The target is ribosomal RNA large subunit methyltransferase H from the FCB group of bacteria, an enzyme that methylates 23S rRNA. The site combines a helical surface, where hydrophobic and charged side chains mix, with neighboring loops.

Target sequence: MKISVVCFQKNRHAELEAAEGEYLKRLAARARVEVHPIARWKDGDGVPERLCKGAHVVGLYVGGKQYTSEKLAQHLQDLMNQGRSHLVLVIGAAEGMPAGVERQVQERWSLSPLTFSHQLARLLVLEALYRSFDILGGGRYHKA

The starting design is a three-helix minibinder of 71 residues: GLSPELLKKIRKIIRKESRAYVKGKKFSKKELKSAIAELQKLIKEGEKEGLAPLLQIMYEVALQEAEEALQ

This is the structural model for those sequences.
């Protein structure tokens, strides 16, 4: 499974990016995970087609379906069993999810009951993915 | 997991952002009590199900900041 984390953000935080790099390095043994920051957009814009064509598009929202590590791991397994080969996880802008992205979203997830900055949300997503693949690797018949 | 040194740095960032968020939103006492109850539930459930380290830190810090704001 390929996973693209798309984030609508204008600002960067070097210390959080270092932590993201550690998760991406550890994830590389388990899954193909990429982070795609989008620094410029209009509200009517969606995720660029080159990043999401044929993908299962998920928006991250406070009001989305809540997942623990075990439940998220199982859901990722279910998506893989359904033949989903590309997952796009979208983190909206500080002012909210762009309207163009809302039309693309097929699922809504919540990884926290509280709103976080974009940098913390990216890090949270990467940790959740790492934990989920670690759980699946420990209990999966398709070990790498 | 992340190294203990990196987790310590991340914890400081989480605390700073949580404090700014709680103060900036100016939550009512009712909202704070509701958030505290929800955070306590999430922390307890996470201990049973193996909550991811960053989520655990975030919930614990958010709980602390919400409790301080209520007082």
């Amino acid at each position: 499974m390929k996973i693209s984390v798309v984030c609508f953000q204008k600002n960067r935080h070097a210390e959080l990016e270092a932590a993201e790099g550690e998760y991406l390095k550890r994830l590389a043994a388990r899954a193909r995970v990429e982070v795609h920051p989008i620094a410029r957009w209009k509200d009517g814009d969606g995720v660029p087609e080159r990043l999401c064509k044929g993908a299962h598009v998920v928006g991250l929202y406070v009001g989305g379906k809540q997942y623990t590590s075990e439940k998220l791991a199982q859901h990722l397994q279910d998506l893989m069993n359904q033949g989903r080969s590309h997952l796009v996880l979208v983190i909206g802008a500080a002012e909210g999810m762009p309207a163009g992205v809302e039309r693309q979203v097929q699922e809504r997830w919540s990884l926290s009951p509280l709103t976080f900055s974009h940098q913390l949300a990216r890090l949270l997503v990467l940790e959740a993915l790492y934990r989920s693949f670690d759980i699946l690797g420990g209990g999966r018949y398709h070990k790498a | 997991g992340l190294s203990p040194e990196l987790l310590k740095k991340i914890r400081k960032i989480i605390r700073k952002e949580s404090r700014a968020y709680v103060k900036g939103k100016k939550f009512s006492k009712k909202e704070l009590k509701s958030a505290i109850a929800e955070l306590q539930k999430l922390i307890k459930e996470g201990e049973k199900e193996g909550l991811a380290p960053l989520l655990q830190i975030m919930y614990e810090v958010a709980l602390q900041e919400a409790e301080e704001a209520l007082q």

At the start, the binder's N-terminus and first helix run from target Arg26 and Ala19 across Leu123 and Leu120 to Thr115. Its second helix touches target Pro113, and its third lies against target Phe116, Leu124 and Glu127. Every structure and effect on binding here is computed, not measured.

Step 1 makes I10E in the first helix, where Ile10 rests against target Leu123. The edit is predicted to weaken binding. No reliable pose emerges, so the new contacts are unknown, but a carboxylate plausibly pays a price for losing water beside a leucine. The starting design remains the current lead.

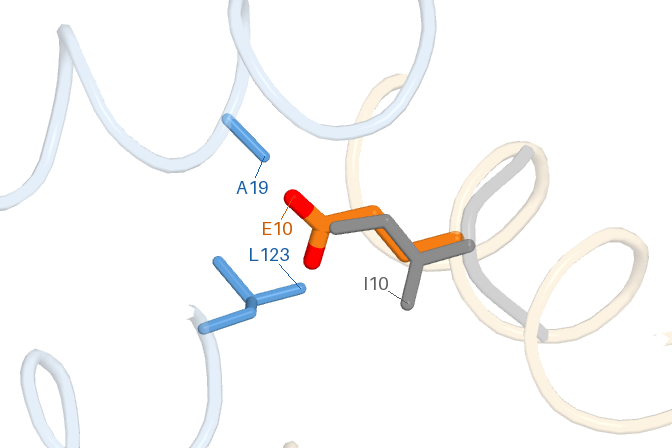
I10E near target Ala19 and Leu123, with the old side chain in gray, the new one in orange and target residues in blue. The close-ups each come from a single predicted structure, whose polar contacts are dashed; the text counts only contacts that most of the models share.

Step 2 combines I10E, E49D and L55Y. Ile10 touches target Leu123, and Glu49 in the second helix grazes target Thr68. Leu55 in the third helix contacts target Leu124 and hydrogen-bonds through its backbone to target Glu127. Predicted affinity is lower, and the edits are dropped. The pose is again uncertain, and since I10E could explain the loss alone, this says little about the other two.

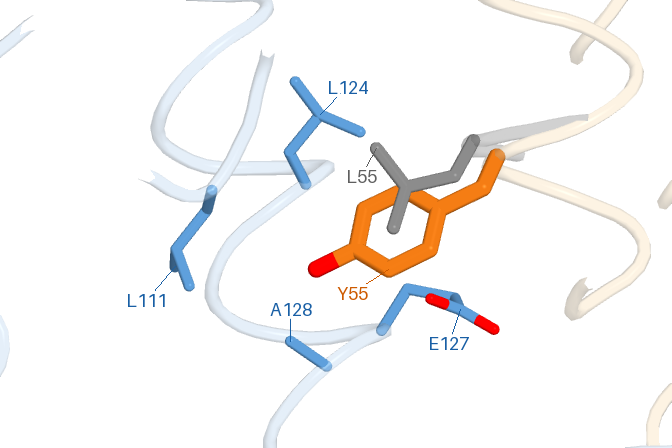
L55Y with target Leu111, Leu124, Glu127 and Ala128.

Step 3 makes L55Q alone, replacing that same leucine beside target Leu124 and Glu127. The design is predicted to bind much more tightly and becomes the current lead. Gln55 keeps the backbone bond to Glu127 and adds a hydrogen bond to the backbone of target Tyr67, while binder Glu17 gains one to target Gln119. The likely lesson is that this position reaches polar backbone groups in a target loop, which an amide can satisfy and a leucine cannot.

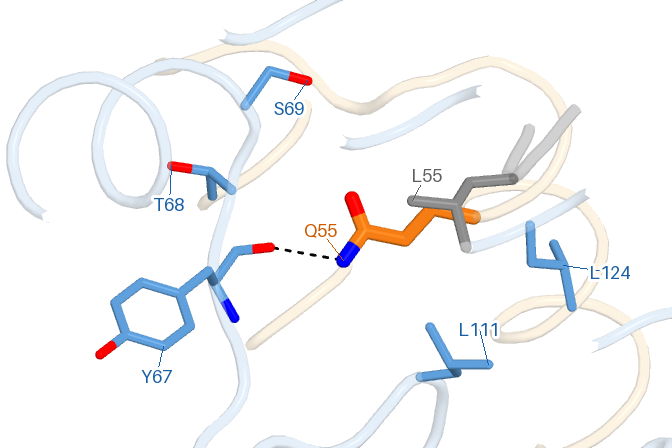
L55Q among target Tyr67, Thr68, Ser69, Leu111 and Leu124.

Step 4 brings Y21A, L51T and A62V. Tyr21 in the first helix lies against target Val62, Leu114 and Thr115, the loop residue Leu51 touches target Thr68, and Ala62 in the third helix touches target Thr115. The set is predicted to be advantageous, and all three edits carry forward. Ala21 retains the Thr115 contact, Thr51 only brushes target Arg131, and the binder's new Val62 meets Leu114. Gln55 also trades its Tyr67 hydrogen bond for one to the backbone of target Leu111. Better hydrophobic cover for Leu114 may help, but no single edit can take the credit.

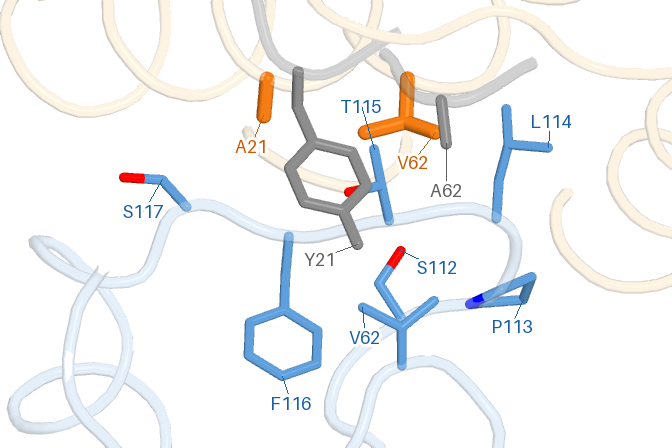
A62V and Y21A beside target Val62 and the target loop from Ser112 to Ser117.

Step 5 is M58L in the third helix, where Met58 sits against target Ser112, Phe116 and Leu124. The edit is predicted to be tolerated, with no real gain, so methionine stays. Leucine keeps those neighbors and adds target Leu111, suggesting that either medium-sized hydrophobic side chain fills the space adequately.

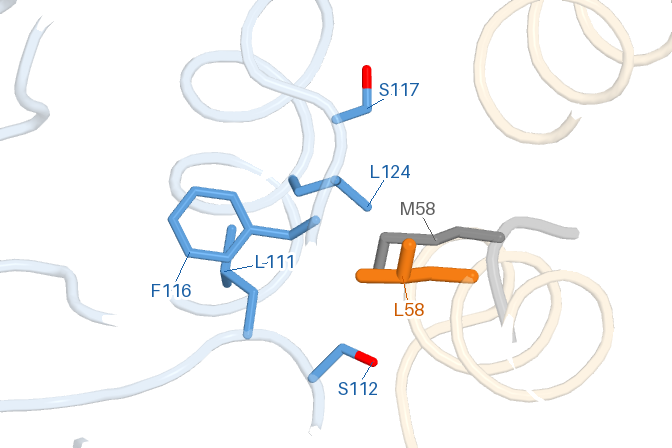
M58L with target Leu111, Ser112, Phe116 and Leu124.

Step 6 tries A21L, at the alanine touching target Thr115. Predicted affinity is about the same, and the current lead stands. Leucine extends to target Phe116 and Ser117, but binder Glu17 loses its hydrogen bond to Ser117, so the gains and losses may cancel.

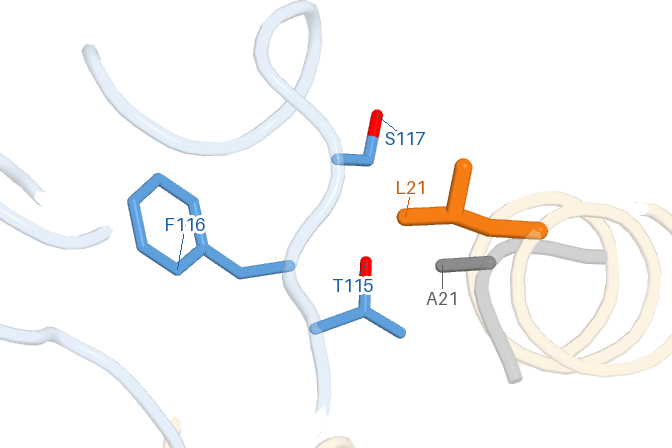
A21L beside target Thr115, Phe116 and Ser117.

Step 7 combines A21Y with two loop edits, F27Y and A52E. Ala21 contacts target Thr115, Phe27 leans on target Leu114, and Ala52 just reaches target Glu127. Together they are predicted to be highly damaging, and none is kept. Tyr21 spans target Thr115 to Ser117, Tyr27 still meets Leu114, and Glu52 finds no lasting partner. Placing an acid near Glu127 is a plausible cause, although this step does not isolate it.

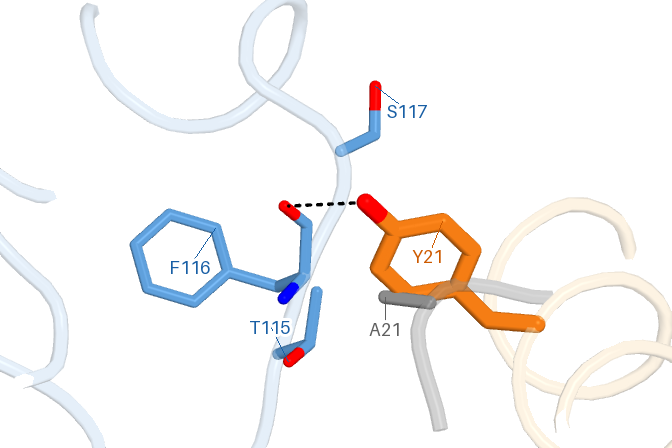
A21Y beside target Thr115, Phe116 and Ser117.

Step 8 makes K25Q in the loop after the first helix, where Lys25 has no consistent contact with the target. The edit is expected to enhance affinity and joins the current lead. Gln25 hydrogen-bonds to target Thr115, and farther away binder Gly1, Leu6 and Ile10 regain contacts with target Arg26, Ala19 and Leu123, respectively. A neutral amide probably suits the threonine better than a long, charged lysine that prefers solvent.

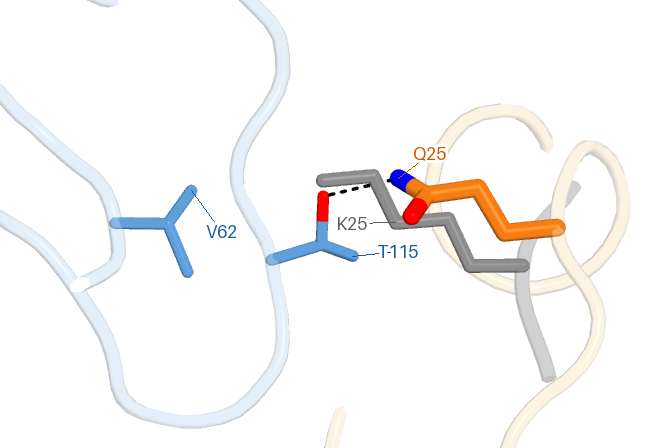
K25Q with target Val62 and Thr115.

Step 9 is A52S, in the loop leading into the third helix. In the current lead, Ala52 makes no stable target contact. Predicted affinity is much lower, so alanine stays. Ser52 does hydrogen-bond to target Glu127, yet binder Glu17, Ala21 and Val22 lose their contacts with target Gln119, Ser117 and Leu114. A polar residue here may shift how the binder sits, so that a new local bond costs packing elsewhere.

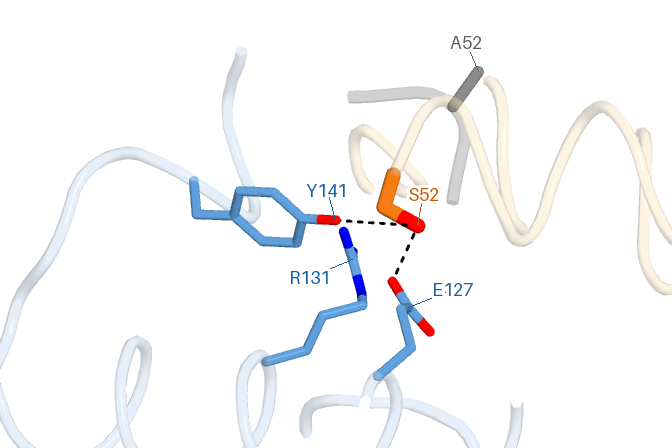
A52S near target Glu127, Arg131 and Tyr141.

Step 10 tries L54H near the start of the third helix. Leu54 nestles against target Leu123 and Glu127, and its backbone hydrogen-bonds to the latter. The design is predicted to bind far more weakly and is set aside. His54 touches target Leu124 and Glu127 but loses both Leu123 and the backbone bond, and the binder's N-terminus gives up contacts with target Glu22 and Arg26. A flat, polar ring seems a poor substitute for leucine on this patch.

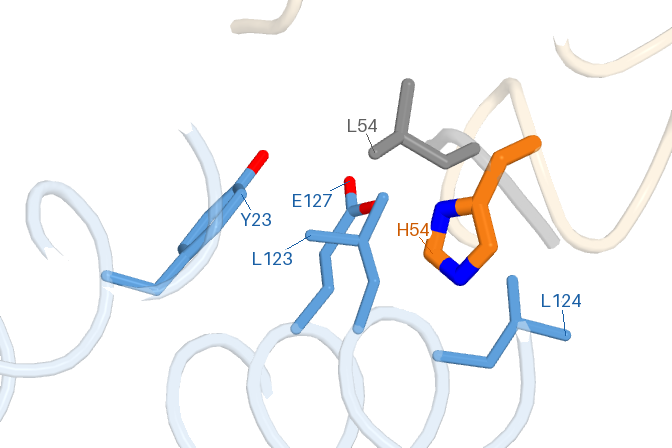
L54H with target Tyr23, Leu123, Leu124 and Glu127.

Step 11 combines I10Y, E38N and E45S. Ile10 now sits among target Glu15, Leu16, Ala19 and Leu123, while in the second helix Glu38 touches target Pro113 and Glu45 touches target Thr68. The set is expected to reduce affinity and is not kept. Tyr10 hydrogen-bonds to the target backbone at Glu15 and Ala19 but leaves Leu123, and binder Leu6 comes off target Ala18 and Ala19. Asn38 retains Pro113, while Ser45 hardly reaches Thr68. The bulky tyrosine may displace the first helix, though the other edits could contribute.

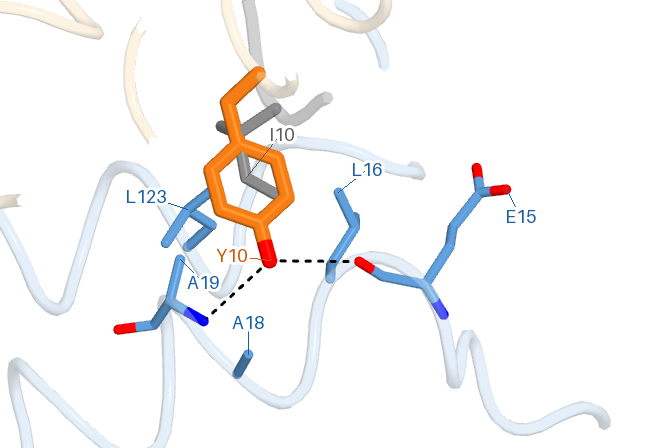
I10Y among target Glu15, Leu16, Ala18, Ala19 and Leu123.

Step 12 makes I10K, E49Q and M58F. Ile10 occupies the same patch, Glu49 forms a salt bridge with target Arg131 while lying near the like-charged target Glu70, and Met58 contacts target Leu111, Ser112 and Leu124. The combination is predicted to weaken binding greatly, leaving the current lead unchanged. Lys10 pairs with target Glu22 but abandons Leu16 and Leu123, Gln49 loses the salt bridge, and Phe58 exchanges Leu111 for target Phe116 and Leu120. The new ion pair probably cannot repay what is lost, but the blame cannot be divided.

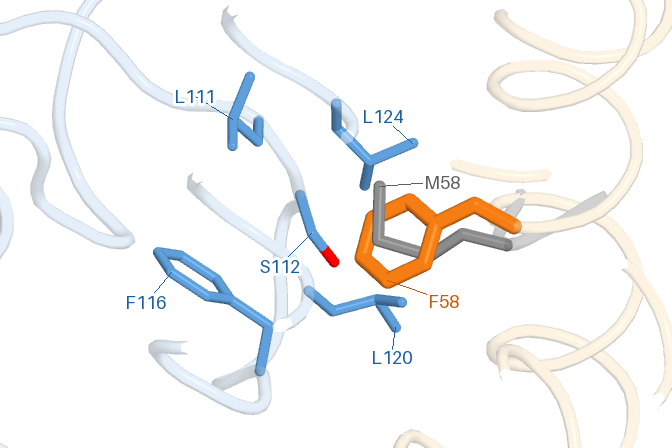
M58F with target Leu111, Ser112, Phe116, Leu120 and Leu124.

Step 13 brings E38F, L54H and Y59Q. Glu38 touches target Pro113, Leu54 contacts target Leu123 and Glu127, and Tyr59 in the third helix hydrogen-bonds to target Gln66. Predicted affinity is far lower, and the edits are discarded. The binder shifts position, with Phe38 spreading over target Gln66, Tyr67, Ser110, Leu111 and Pro113, and Gln59 losing hold of the target. His54 hydrogen-bonds to Glu127 but again lacks the backbone bond. L54H could account for the loss by itself, so the value of Phe38 stays open.

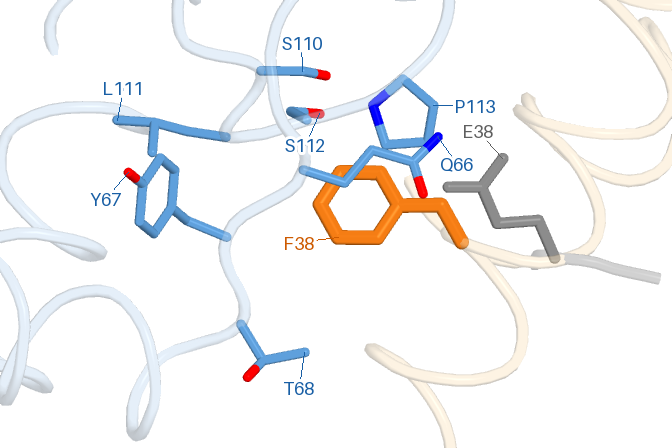
E38F near target Gln66, Tyr67, Ser110, Leu111 and Pro113.

Step 14 is E17T in the first helix, where Glu17 hydrogen-bonds to target Ser117 and lies along target Gln119 and Leu120. Predicted affinity is essentially unchanged, and glutamate stays. Thr17 keeps only the Leu120 contact, which suggests that the Ser117 bond adds little net benefit, perhaps because water competes for it.

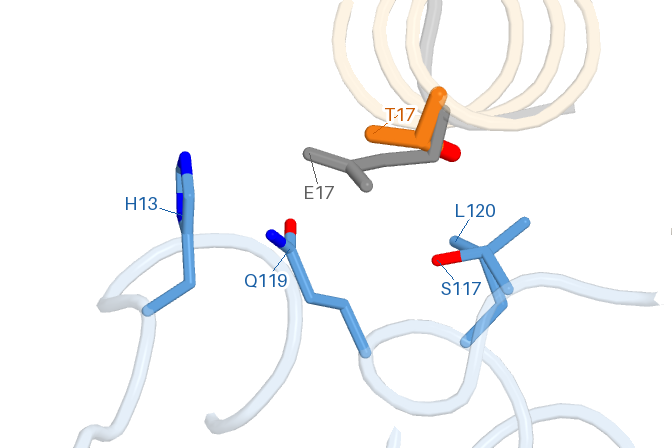
E17T with target His13, Ser117, Gln119 and Leu120.

Step 15 combines L2Y, I13L and M58Y. Leu2 near the N-terminus covers target Ala19, Glu22 and Tyr23, Ile13 in the first helix meets target Glu15 and Leu16, and Met58 contacts target Leu111, Ser112 and Leu124. The set is predicted to be severely damaging and is dropped. With no trustworthy pose, contacts cannot explain the result. Crowding by a large ring at binder position 58 is one possibility, consistent with step 12.

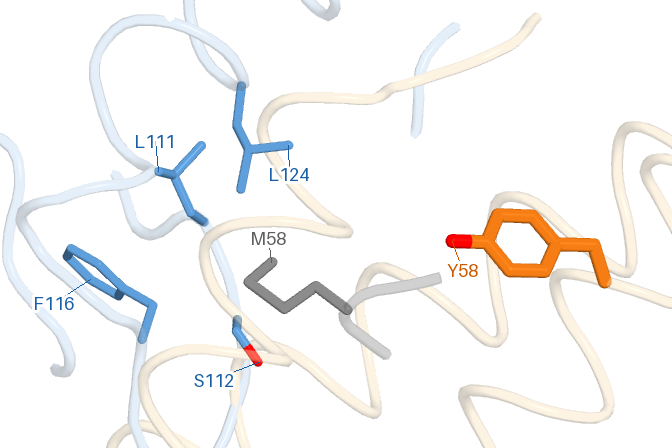
M58Y laid onto the earlier design's pose, with target Leu111, Ser112, Phe116 and Leu124.

Step 16 makes A35S, E38T and M58L. Ala35 in the second helix rests on target Pro113 and Leu114, Glu38 also touches Pro113, and Met58 has the neighbors just described. The design is predicted to bind more weakly and is not adopted. Ser35 loses Pro113, Thr38 keeps it, and Leu58 adds target Phe116. Because M58L alone looks neutral in an earlier design, the second-helix edits are the likelier cause, possibly by putting hydroxyls against a nonpolar stretch of loop.

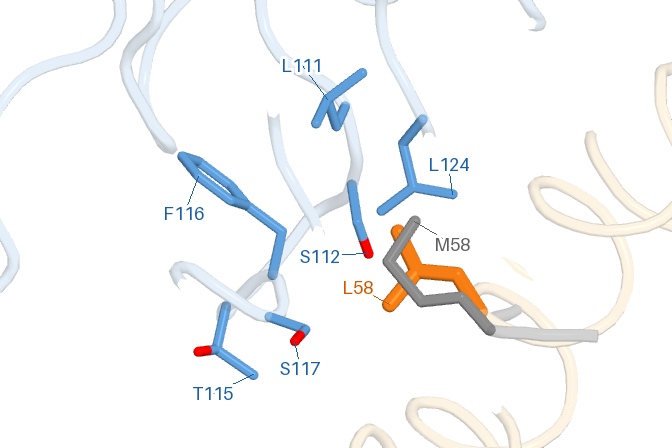
M58L among target Leu111, Ser112, Thr115, Phe116, Ser117 and Leu124.

The best design overall comes from step 8. It carries Y21A, K25Q, L51T, L55Q and A62V, has a confidently modelled interface, and is predicted to bind much more tightly than the start.

Final sequence: GLSPELLKKIRKIIRKESRAAVKGQKFSKKELKSAIAELQKLIKEGEKEGTAPLQQIMYEVVLQEAEEALQ

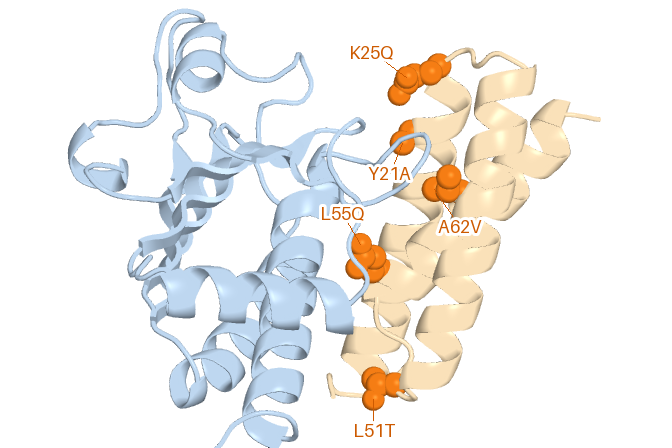
The whole final complex, with the target in pale blue, the binder in pale orange and the side chains that differ from the start as orange spheres.

On the target's helices, the predictions favor aliphatic side chains: binder Ile10 against target Leu16, Ala19 and Leu123, binder Leu54 against Leu123 with its backbone bonded to target Glu127, and methionine or leucine at position 58 against target Leu124. On the target's loops, they favor neutral amides, above all binder Gln55 reaching the backbone, and also Gln25 reaching target Thr115. Nonpolar binder residues such as Phe27, Ala35 and Val62 cover target Pro113 and Leu114, although their separate contributions are untested. Binder positions 17 and 21 allow some variation.

The predictions argue against glutamate at binder position 10, histidine at 54 and serine in place of Ala52. Less certainly, since the evidence comes from combined edits, they also disfavor lysine or tyrosine at 10, an acid at 52 and aromatic rings at 58. Added hydrogen bonds are favored where the surrounding hydrophobic packing largely survives.